The target is a DUF968 domain-containing protein from Rhodobacterales.

Target sequence: MSRITPMRGPIQKAPPVAKDPRHLARVRELPCIICEEFGMRQTSPTTAHHVIHDRHGTRKTPDLMALPLCDGHHQGLFDTSKVAIHREPLRWRELYGPDHGWVARVLDTLDVR

Starting antibody Fv, with heavy (H:) and light (L:) chains each numbered sequentially: VH: QVQLQESGPGLVKPSETLSLTCTVSGFSASLYGVHWVRQAPGKGLEWLGVILYTGVTFYNTPFTSRLTISVDTSKNQFSLKLSSVTAADTAVYYCARLRPNRSAHWGQGTLVTVSS VL: EIVLTQSPDFQSVTPKEKVTITCRASQSVNGELHWYQQKPDQSPKLLIKHDSELLSGIPSRFSGSGSGTDFTLTINSLEAEDAATYYCQQQDNPRATFGQGTKLEIK

Predicted starting complex, target first:
């Protein structure tokens, strides 16, 4: 995708990325969504992962598009027992599908309307 | 309250296609996938394959040429088709959510006999 | 691809005896081994998750142990209703693998 979009009138400040720290806290309280789906033992605490697959541009993903991933499935900083999306994003996608596809399940689990 | 129920013909002729449906309730087929497992009479459990929420499928190696797993999200139903069946395909067929972290839910199973 | 091999395939046992069933994985499964019970004409039922964690409602006579590639299901004092086939299972994401099963019968 081109990083150039047509200007529509005067230059305006970019809107802030939607933040929702309460939602992120709720996400961190959930089990890792991949461990849960596939019956794996979760071996590191749940973290909030902002989805990265098929992103357009360089803006951060809104907090409502966060997934509960253990460190092993997320960054693999101290848990190397799993496929971490930030180390192997293509392999993670091959195994589990695009990460943004899991967001609807998280919102359903938290009863977000 | 998660429930899975298998259905389909109990008798299939050799060389034809075995076709089964798994109707689910208590969860949406657009948000979760299922596994298919079968059990020949007097034999053990044999994993056939899985369909993920994305529609992506993974099949057990011996079945890759004959097996199709699909989903109809509007009907909350999953389907299994196994082509070119023989008597060795006679089994009880299960659909299941294999999520041991919270719970594992299995259908009651449906017997399919392959016979002339 | 992970292969799970159970031992024994079959055991005829007397009530009140201790029963031990083993499951060997072809590769380390890192604490992701589960045990199912299947009684005749029933769907499989999850007994133990993550090597040793009993599910709610499962009698305390059942226990699981082991790590790496070698796992054990133990029934400390067999009851008549424990006559069933037992399977170990793990997921090699997104695939699942079952052991071949161990059938227990009452003498």
């Amino acid at each position: 995708m081109s990083r150039i979009t047509p200007m529509r009138g005067p230059i305006q400040k970019a809107p802030p990325v939607a933040k929702d720290p309460r939602h992120l806290a709720r996400v961190r309280e959930l089990p890792c969504i991949i461990c849960e789906e596939f019956g794996m033992r979760q071996t590191s605490p749940t973290t909030a992962h902002h989805v990265i697959h098929d992103r357009h541009g360089t803006r951060k993903t809104p907090d409502l598009m966060a997934l509960p991933l253990c460190d092993g499935h997320h960054q693999g900083l101290f848990d190397t027992s799993k496929v971490a999306i930030h180390r192997e994003p293509l392999r993670w996608r091959e195994l589990y599908g695009p990460d943004h596809g899991w967001v609807a399940r998280v919102l359903d689990t938290l009863d977000v309307r | 309250q998660v429930q899975l129920q298998e259905s389909g013909p109990g008798l299939v002729k050799p060389s034809e296609t075995l076709s089964l449906t798994c109707t689910v309730s208590g969860f949406s087929a657009s948000l979760y996938g299922v596994h298919w497992v079968r059990q020949a009479p007097g034999k053990g459990l044999e994993w056939l394959g899985v369909i993920l929420y994305t529609g992506v499928t993974f099949y057990n190696t011996p079945f890759t040429s004959r097996l199709t797993i699909s989903v109809d999200t509007s009907k909350n139903q999953f389907s299994l088709k196994l082509s070119s069946v023989t008597a060795a395909d006679t089994a009880v067929y299960y659909c299941a959510r294999l999520r041991p972290n919270r719970s594992a839910h299995w259908g009651q199973g449906t017997l399919v006999t392959v016979s002339s | 691809e992970i292969v799970l091999t159970q031992s024994p395939d079959f055991q005829s046992v007397t009530p009140k005896e201790k029963v031990t069933i083993t499951c060997r994985a072809s590769q380390s499964v890192n604490g992701e081994l589960h045990w199912y019970q299947q009684k005749p004409d029933q769907s499989p039922k999850l007994l133990i998750k993550h090597d040793s964690e009993l599910l709610s409602g499962i009698p305390s006579r059942f226990s699981g142990s082991g790590s790496g590639t070698d796992f054990t299901l133990t029934i400390n004092s067999l009851e008549a209703e424990d006559a069933a086939t037992y399977y170990c299972q793990q997921q090699d994401n997104p695939r699942a693998t079952f052991g071949q099963g161990t059938k227990l019968e009452i003498k």

Every structure here is computed, and each binding outcome is inferred from those models rather than measured.

## Round 1

What happens with H:R102N in CDR-H3 and L:H50Q in CDR-L2? Predicted binding is about unchanged, so the start remains the parent sequence, the best design so far. H:N102 gives up arginine's salt bridge to target E36. L:Q50 loses histidine's packing on target G39 and M40 but hydrogen-bonds to the M40 backbone, which may compensate.

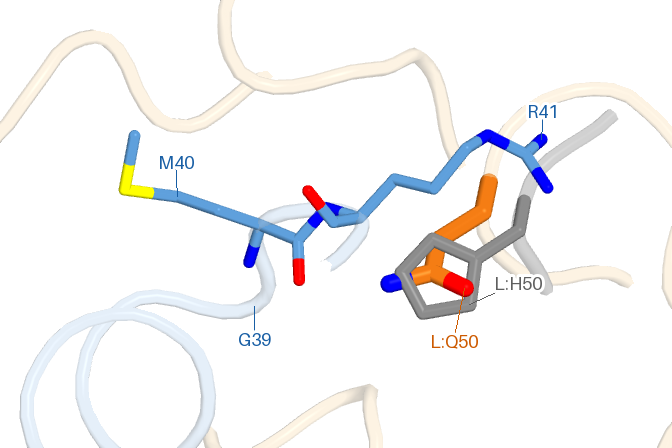
L:H50Q, with the old side chain gray, the new one orange, and target G39, M40 and R41 blue. The close-ups each come from a single predicted structure, whose polar contacts are dashed; the text counts only contacts that most of the models share.

## Round 2

How do H:R99P in CDR-H3 and L:N93D in CDR-L3 fare? They are predicted to diminish binding and are dropped. H:R99 had paired with target E36, while L:N93 lay against target F38, M40 and Y96. The variant has no reliable pose, so a penalty for charge beside those hydrophobic residues is only a guess.

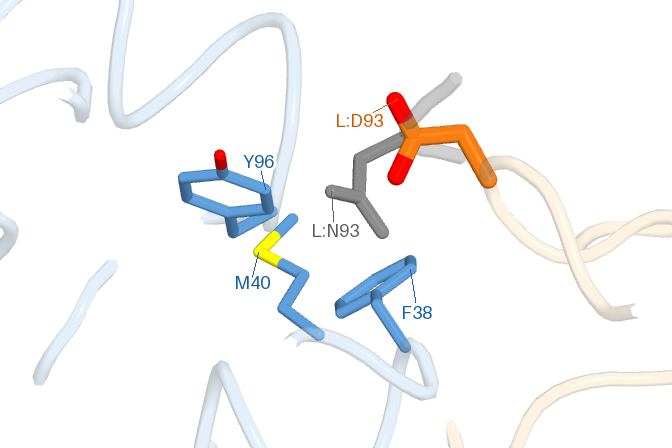
L:N93D with target F38, M40 and Y96.

## Round 3

What about L:N93E, combined with H:L98Y in CDR-H3? This pair also diminishes predicted binding and is set aside. The original H:L98 only grazes target E37. Added bulk or another acidic side chain might be responsible, but the modelled complex is too uncertain to say.

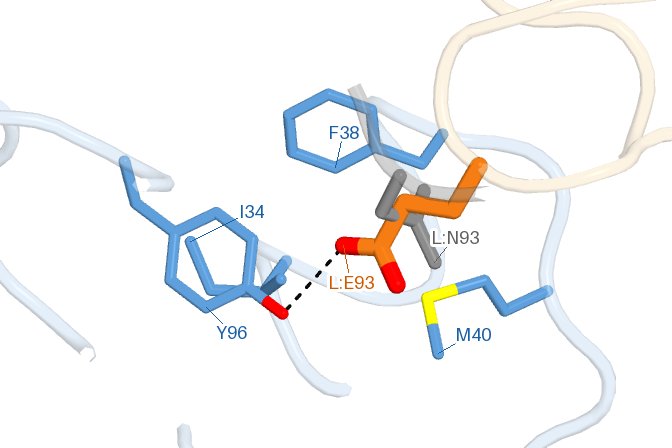
L:N93E with target I34, F38, M40 and Y96.

## Round 4

Do H:Y32Q in CDR-H1 and L:P94L in CDR-L3 make a difference? They are predicted to diminish binding, and neither is kept. Both remove a ring from the interface: H:Y32 rested against target R105, and L:P94 against target F38. Lost packing is a plausible cause, though the replacements cannot be placed confidently.

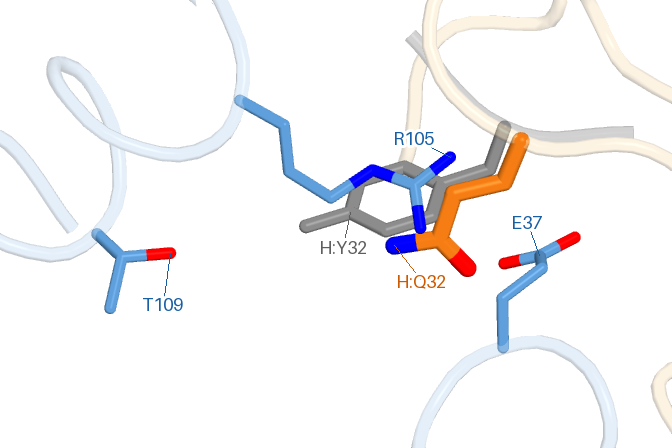
H:Y32Q with target E37, R105 and T109.

## Round 5

Where do H:L52K in CDR-H2 and L:N93L lead? Modelled binding diminishes, and the parent sequence stays. Both original residues contact target F38 and Y96. Lysine's charge may suit this aromatic patch poorly, but there is no dependable pose to check.

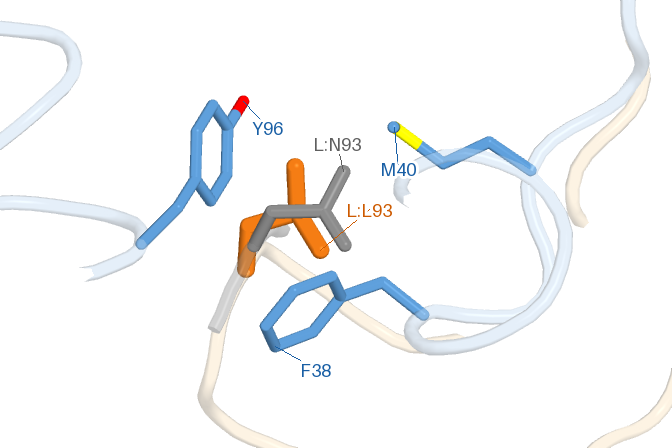
L:N93L with target F38, M40 and Y96.

## Round 6

What if H:L98R and H:R102Q move an arginine along CDR-H3? The move is predicted to diminish binding and is discarded. It removes the charge paired with target E36 and adds one where leucine skimmed target E37. The new arrangement is uncertain, leaving the cause open.

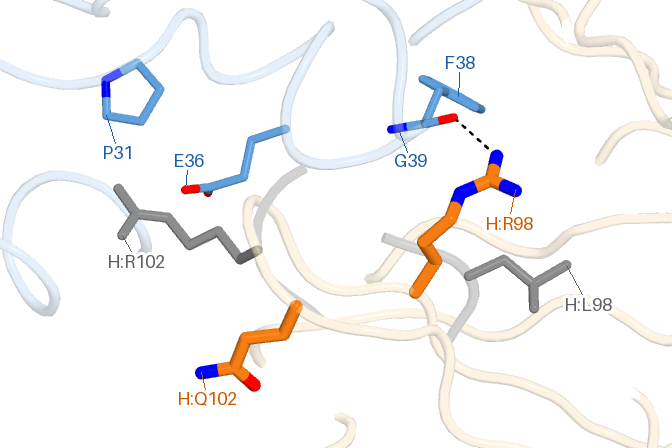
H:L98R and H:R102Q with target P31, E36, F38 and G39.

## Round 7

How does the design respond to H:T54N in CDR-H2 with L:N93S? Expected binding holds roughly steady, and the parent sequence is retained. H:N54, like threonine, stays at the fringe near target P98. The smaller L:S93 keeps target F38 but loses M40 and Y96, and H:Y53 sheds two hydrogen bonds to the target backbone. Those contacts appear dispensable here.

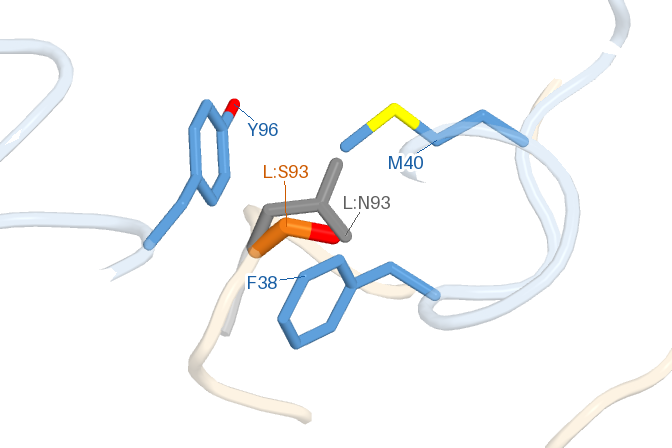
L:N93S with target F38, M40 and Y96.

## Round 8

What comes of H:F58H in CDR-H2 and L:E32N in CDR-L1? Together they are predicted to boost binding greatly, and both enter the parent sequence.

Where phenylalanine hardly reached target L95, H:H58 packs against it and hydrogen-bonds to its backbone, something a phenyl ring cannot do. L:N32 keeps the contact with target M40 and trades packing on R41 for a bond to its backbone. H:T54 also gains a bond to the target Y96 backbone and packing on W102. Matching polar side chains to exposed backbone probably helps, though neither edit can be credited alone.

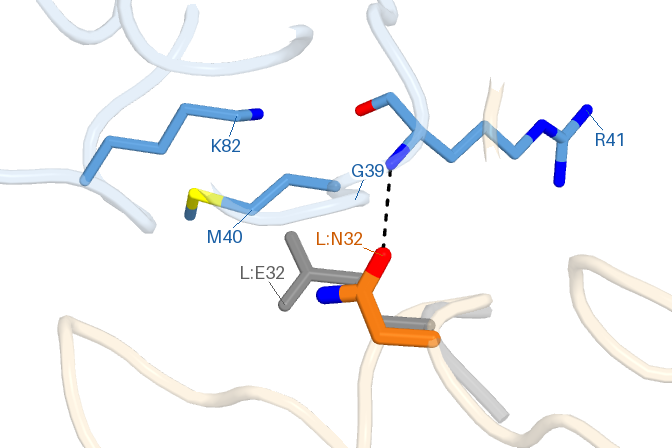
L:E32N with target G39, M40, R41 and K82.

## Round 9

What follows from the reversion H:H58F alongside L:Q91N in CDR-L3? Predicted binding diminishes, so neither is adopted. H:F58 still touches target L95 but lacks the hydrogen bond. The shorter L:N91 retains a bond to the target F38 backbone while losing its packing there, and L:N93 lets go of target Y96. Any of these losses could matter.

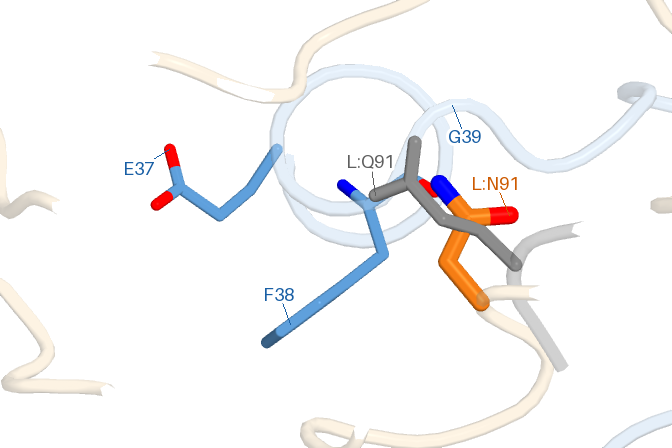
L:Q91N with target E37, F38 and G39.

## Round 10

How does H:R102N do when its partner is L:G31Y in CDR-L1? This combination is predicted to boost binding and becomes the parent sequence. H:N102 replaces the salt bridge to target E36 with a hydrogen bond, while H:R99 gains a bridge to target E37. L:Y31 lies against target R41, which glycine scarcely reached. Since round 1 was neutral, the effect seems to depend on the accompanying residues.

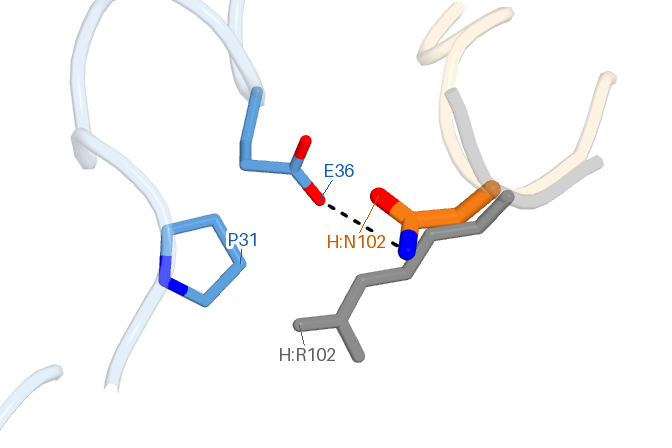
H:R102N with target P31 and E36.

## Round 11

What do the neighbouring CDR-H3 edits H:N101T and H:N102R do? They are predicted to diminish binding sharply and are rejected. H:N101 had bonded to target E36 and the backbones of C35 and M40, but threonine keeps only the E36 bond. Its short, branched side chain probably cannot span the same partners. The restored H:R102 merely brushes target E36.

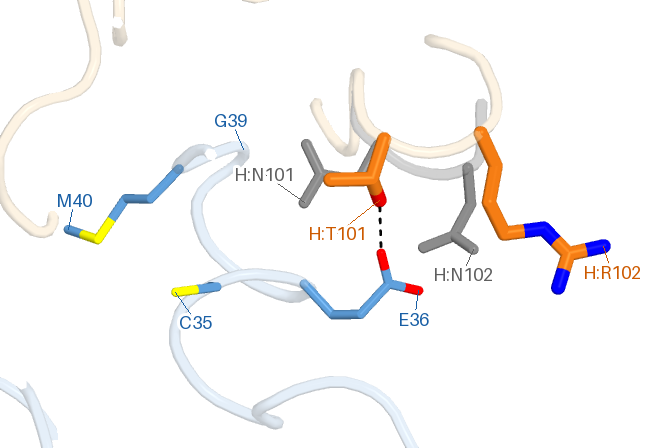
H:N101T and H:N102R with target C35, E36, G39 and M40.

## Round 12

And if H:Y32Q is paired with L:Q91W? Computed binding diminishes steeply, leaving the parent sequence in place. H:Q32 largely loses tyrosine's contact with target R105. L:W91 adds packing on target G39 and a bond to the F38 backbone, yet H:N101 loses both its bonds to the target backbone. The bulky indole may disturb that network.

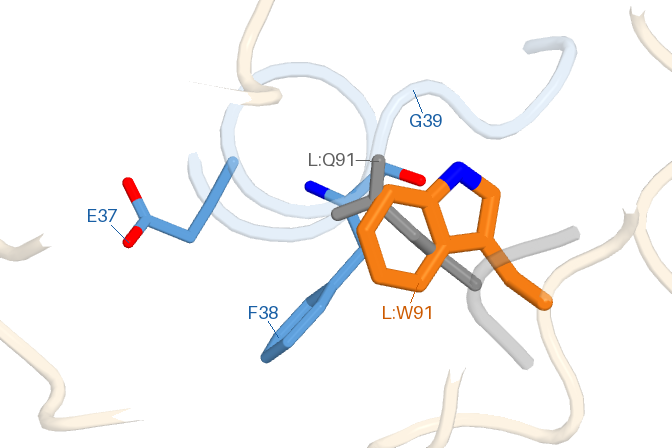
L:Q91W with target E37, F38 and G39.

## Round 13

How do two aromatic replacements, H:L52W and L:N93F, perform? They are predicted to diminish binding greatly and go no further. H:W52 keeps target F38 but exchanges Y96 for W102. L:F93 swaps a hydrogen bond to target Y96 for packing on F38, L95 and Y96. Meanwhile, H:T54 loses its hold on target Y96 and W102, suggesting that the larger rings crowd this patch.

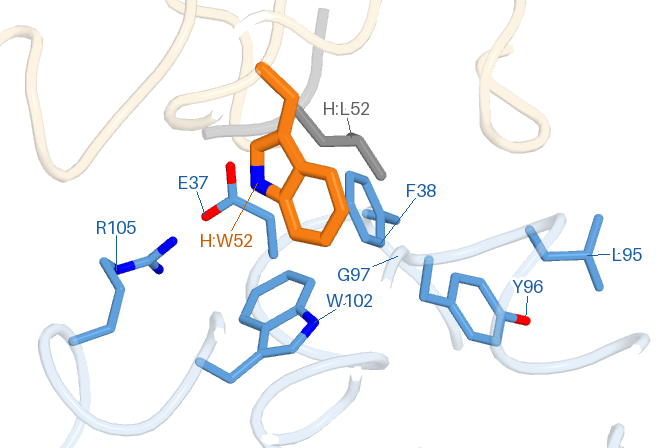
H:L52W with target F38, Y96, W102 and their neighbours.

## Round 14

What results from H:Y53P in CDR-H2 with the reversion L:Y31G? The pair is predicted to boost binding, and both are carried forward. H:P53 retains only packing on target W102, giving up tyrosine's other contacts, including bonds to the G101 and W102 backbones. L:G31 largely releases target R41.

Elsewhere, the H:G33 backbone bonds to target E37, H:T54 meets target G97, and H:R99 switches from target E37 to E36 as H:N101 leaves it. Proline may favor a better-seated loop, but the contacts alone do not explain the gain.

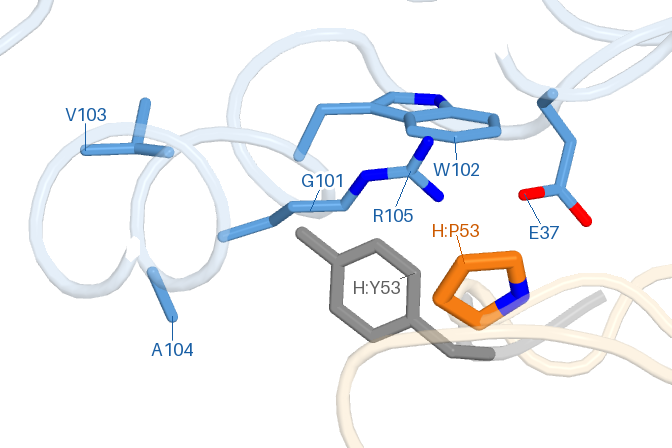
H:Y53P with target E37, G101, W102, R105 and their neighbours.

## Round 15

Does anything shift with H:G33S in CDR-H1 and H:R99N? Predicted binding stays about level, and the parent sequence stands. H:S33 adds packing and a side-chain hydrogen bond to target E37. H:N99 exchanges the target E36 salt bridge for a bond to its backbone, and removes a positive charge near target R105. These effects may cancel.

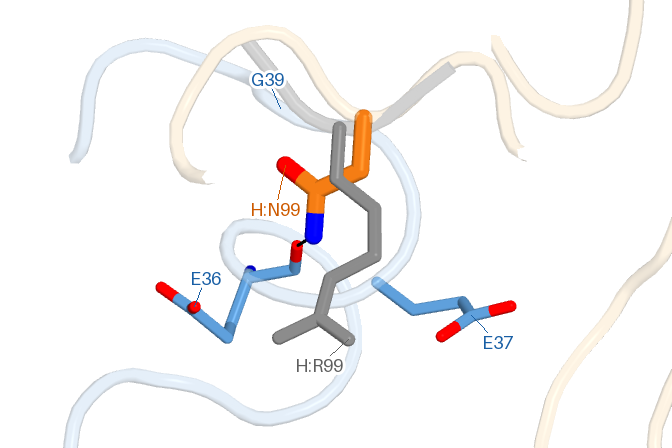
H:R99N with target E36, E37 and G39.

## Round 16

What if H:R99N comes with L:N93T instead? Modelled binding is again much the same, so neither is retained. H:N99 makes the same exchange at target E36. L:N93 by now only skims target F38 and Y96, and threonine only skims M40, so little seems at stake there.

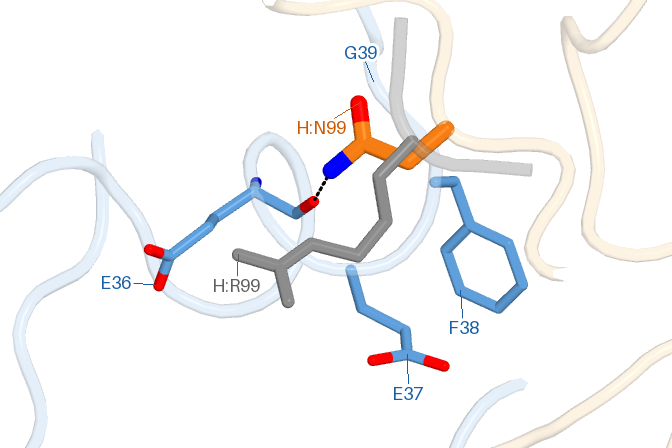
H:R99N with target E36, E37, F38 and G39.

## What the predictions favor

The best design comes from round 14 and is predicted to bind far better than the start. It carries H:Y53P, H:F58H, H:R102N and L:E32N.

Its sequence: VH: QVQLQESGPGLVKPSETLSLTCTVSGFSASLYGVHWVRQAPGKGLEWLGVILPTGVTHYNTPFTSRLTISVDTSKNQFSLKLSSVTAADTAVYYCARLRPNNSAHWGQGTLVTVSS VL: EIVLTQSPDFQSVTPKEKVTITCRASQSVNGNLHWYQQKPDQSPKLLIKHDSELLSGIPSRFSGSGSGTDFTLTINSLEAEDAATYYCQQQDNPRATFGQGTKLEIK

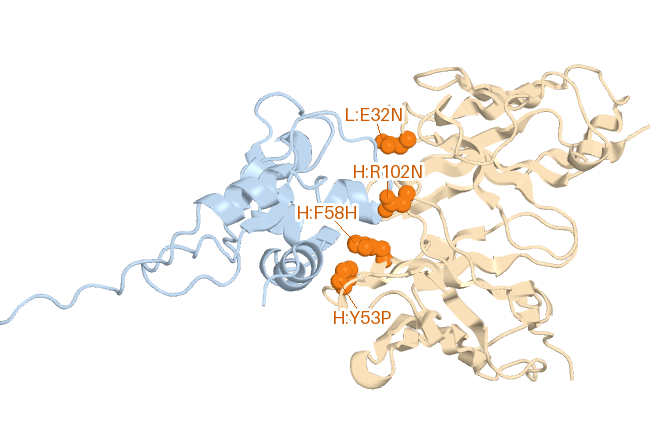
The final complex, with the target pale blue, the binder pale orange, and side chains that differ from the start as orange spheres.

The predictions favor compact polar side chains that reach the target's backbone: H:N101 at C35 and M40, L:N32 at R41, L:H50 at G39, H:H58 at L95, and H:T54 at Y96. Around target F38 they favor moderately sized residues, namely H:L52, L:Q91 and L:P94. H:P53 covers target W102, while H:L31 and the aromatic H:Y32 lie against target R105.

Salt bridges join H:R97 to target E37, H:R99 to target E36, and L:E53 to target R41, although asparagine appears to serve about as well at H:99. L:93 seems best kept small, polar and neutral.

Designs fare worse in the models when they put charges or large rings beside target F38, replace H:N101 with threonine, lose the H:Y32 ring, or enlarge H:L98. Because every edit comes paired with another, these preferences for individual positions remain inferences.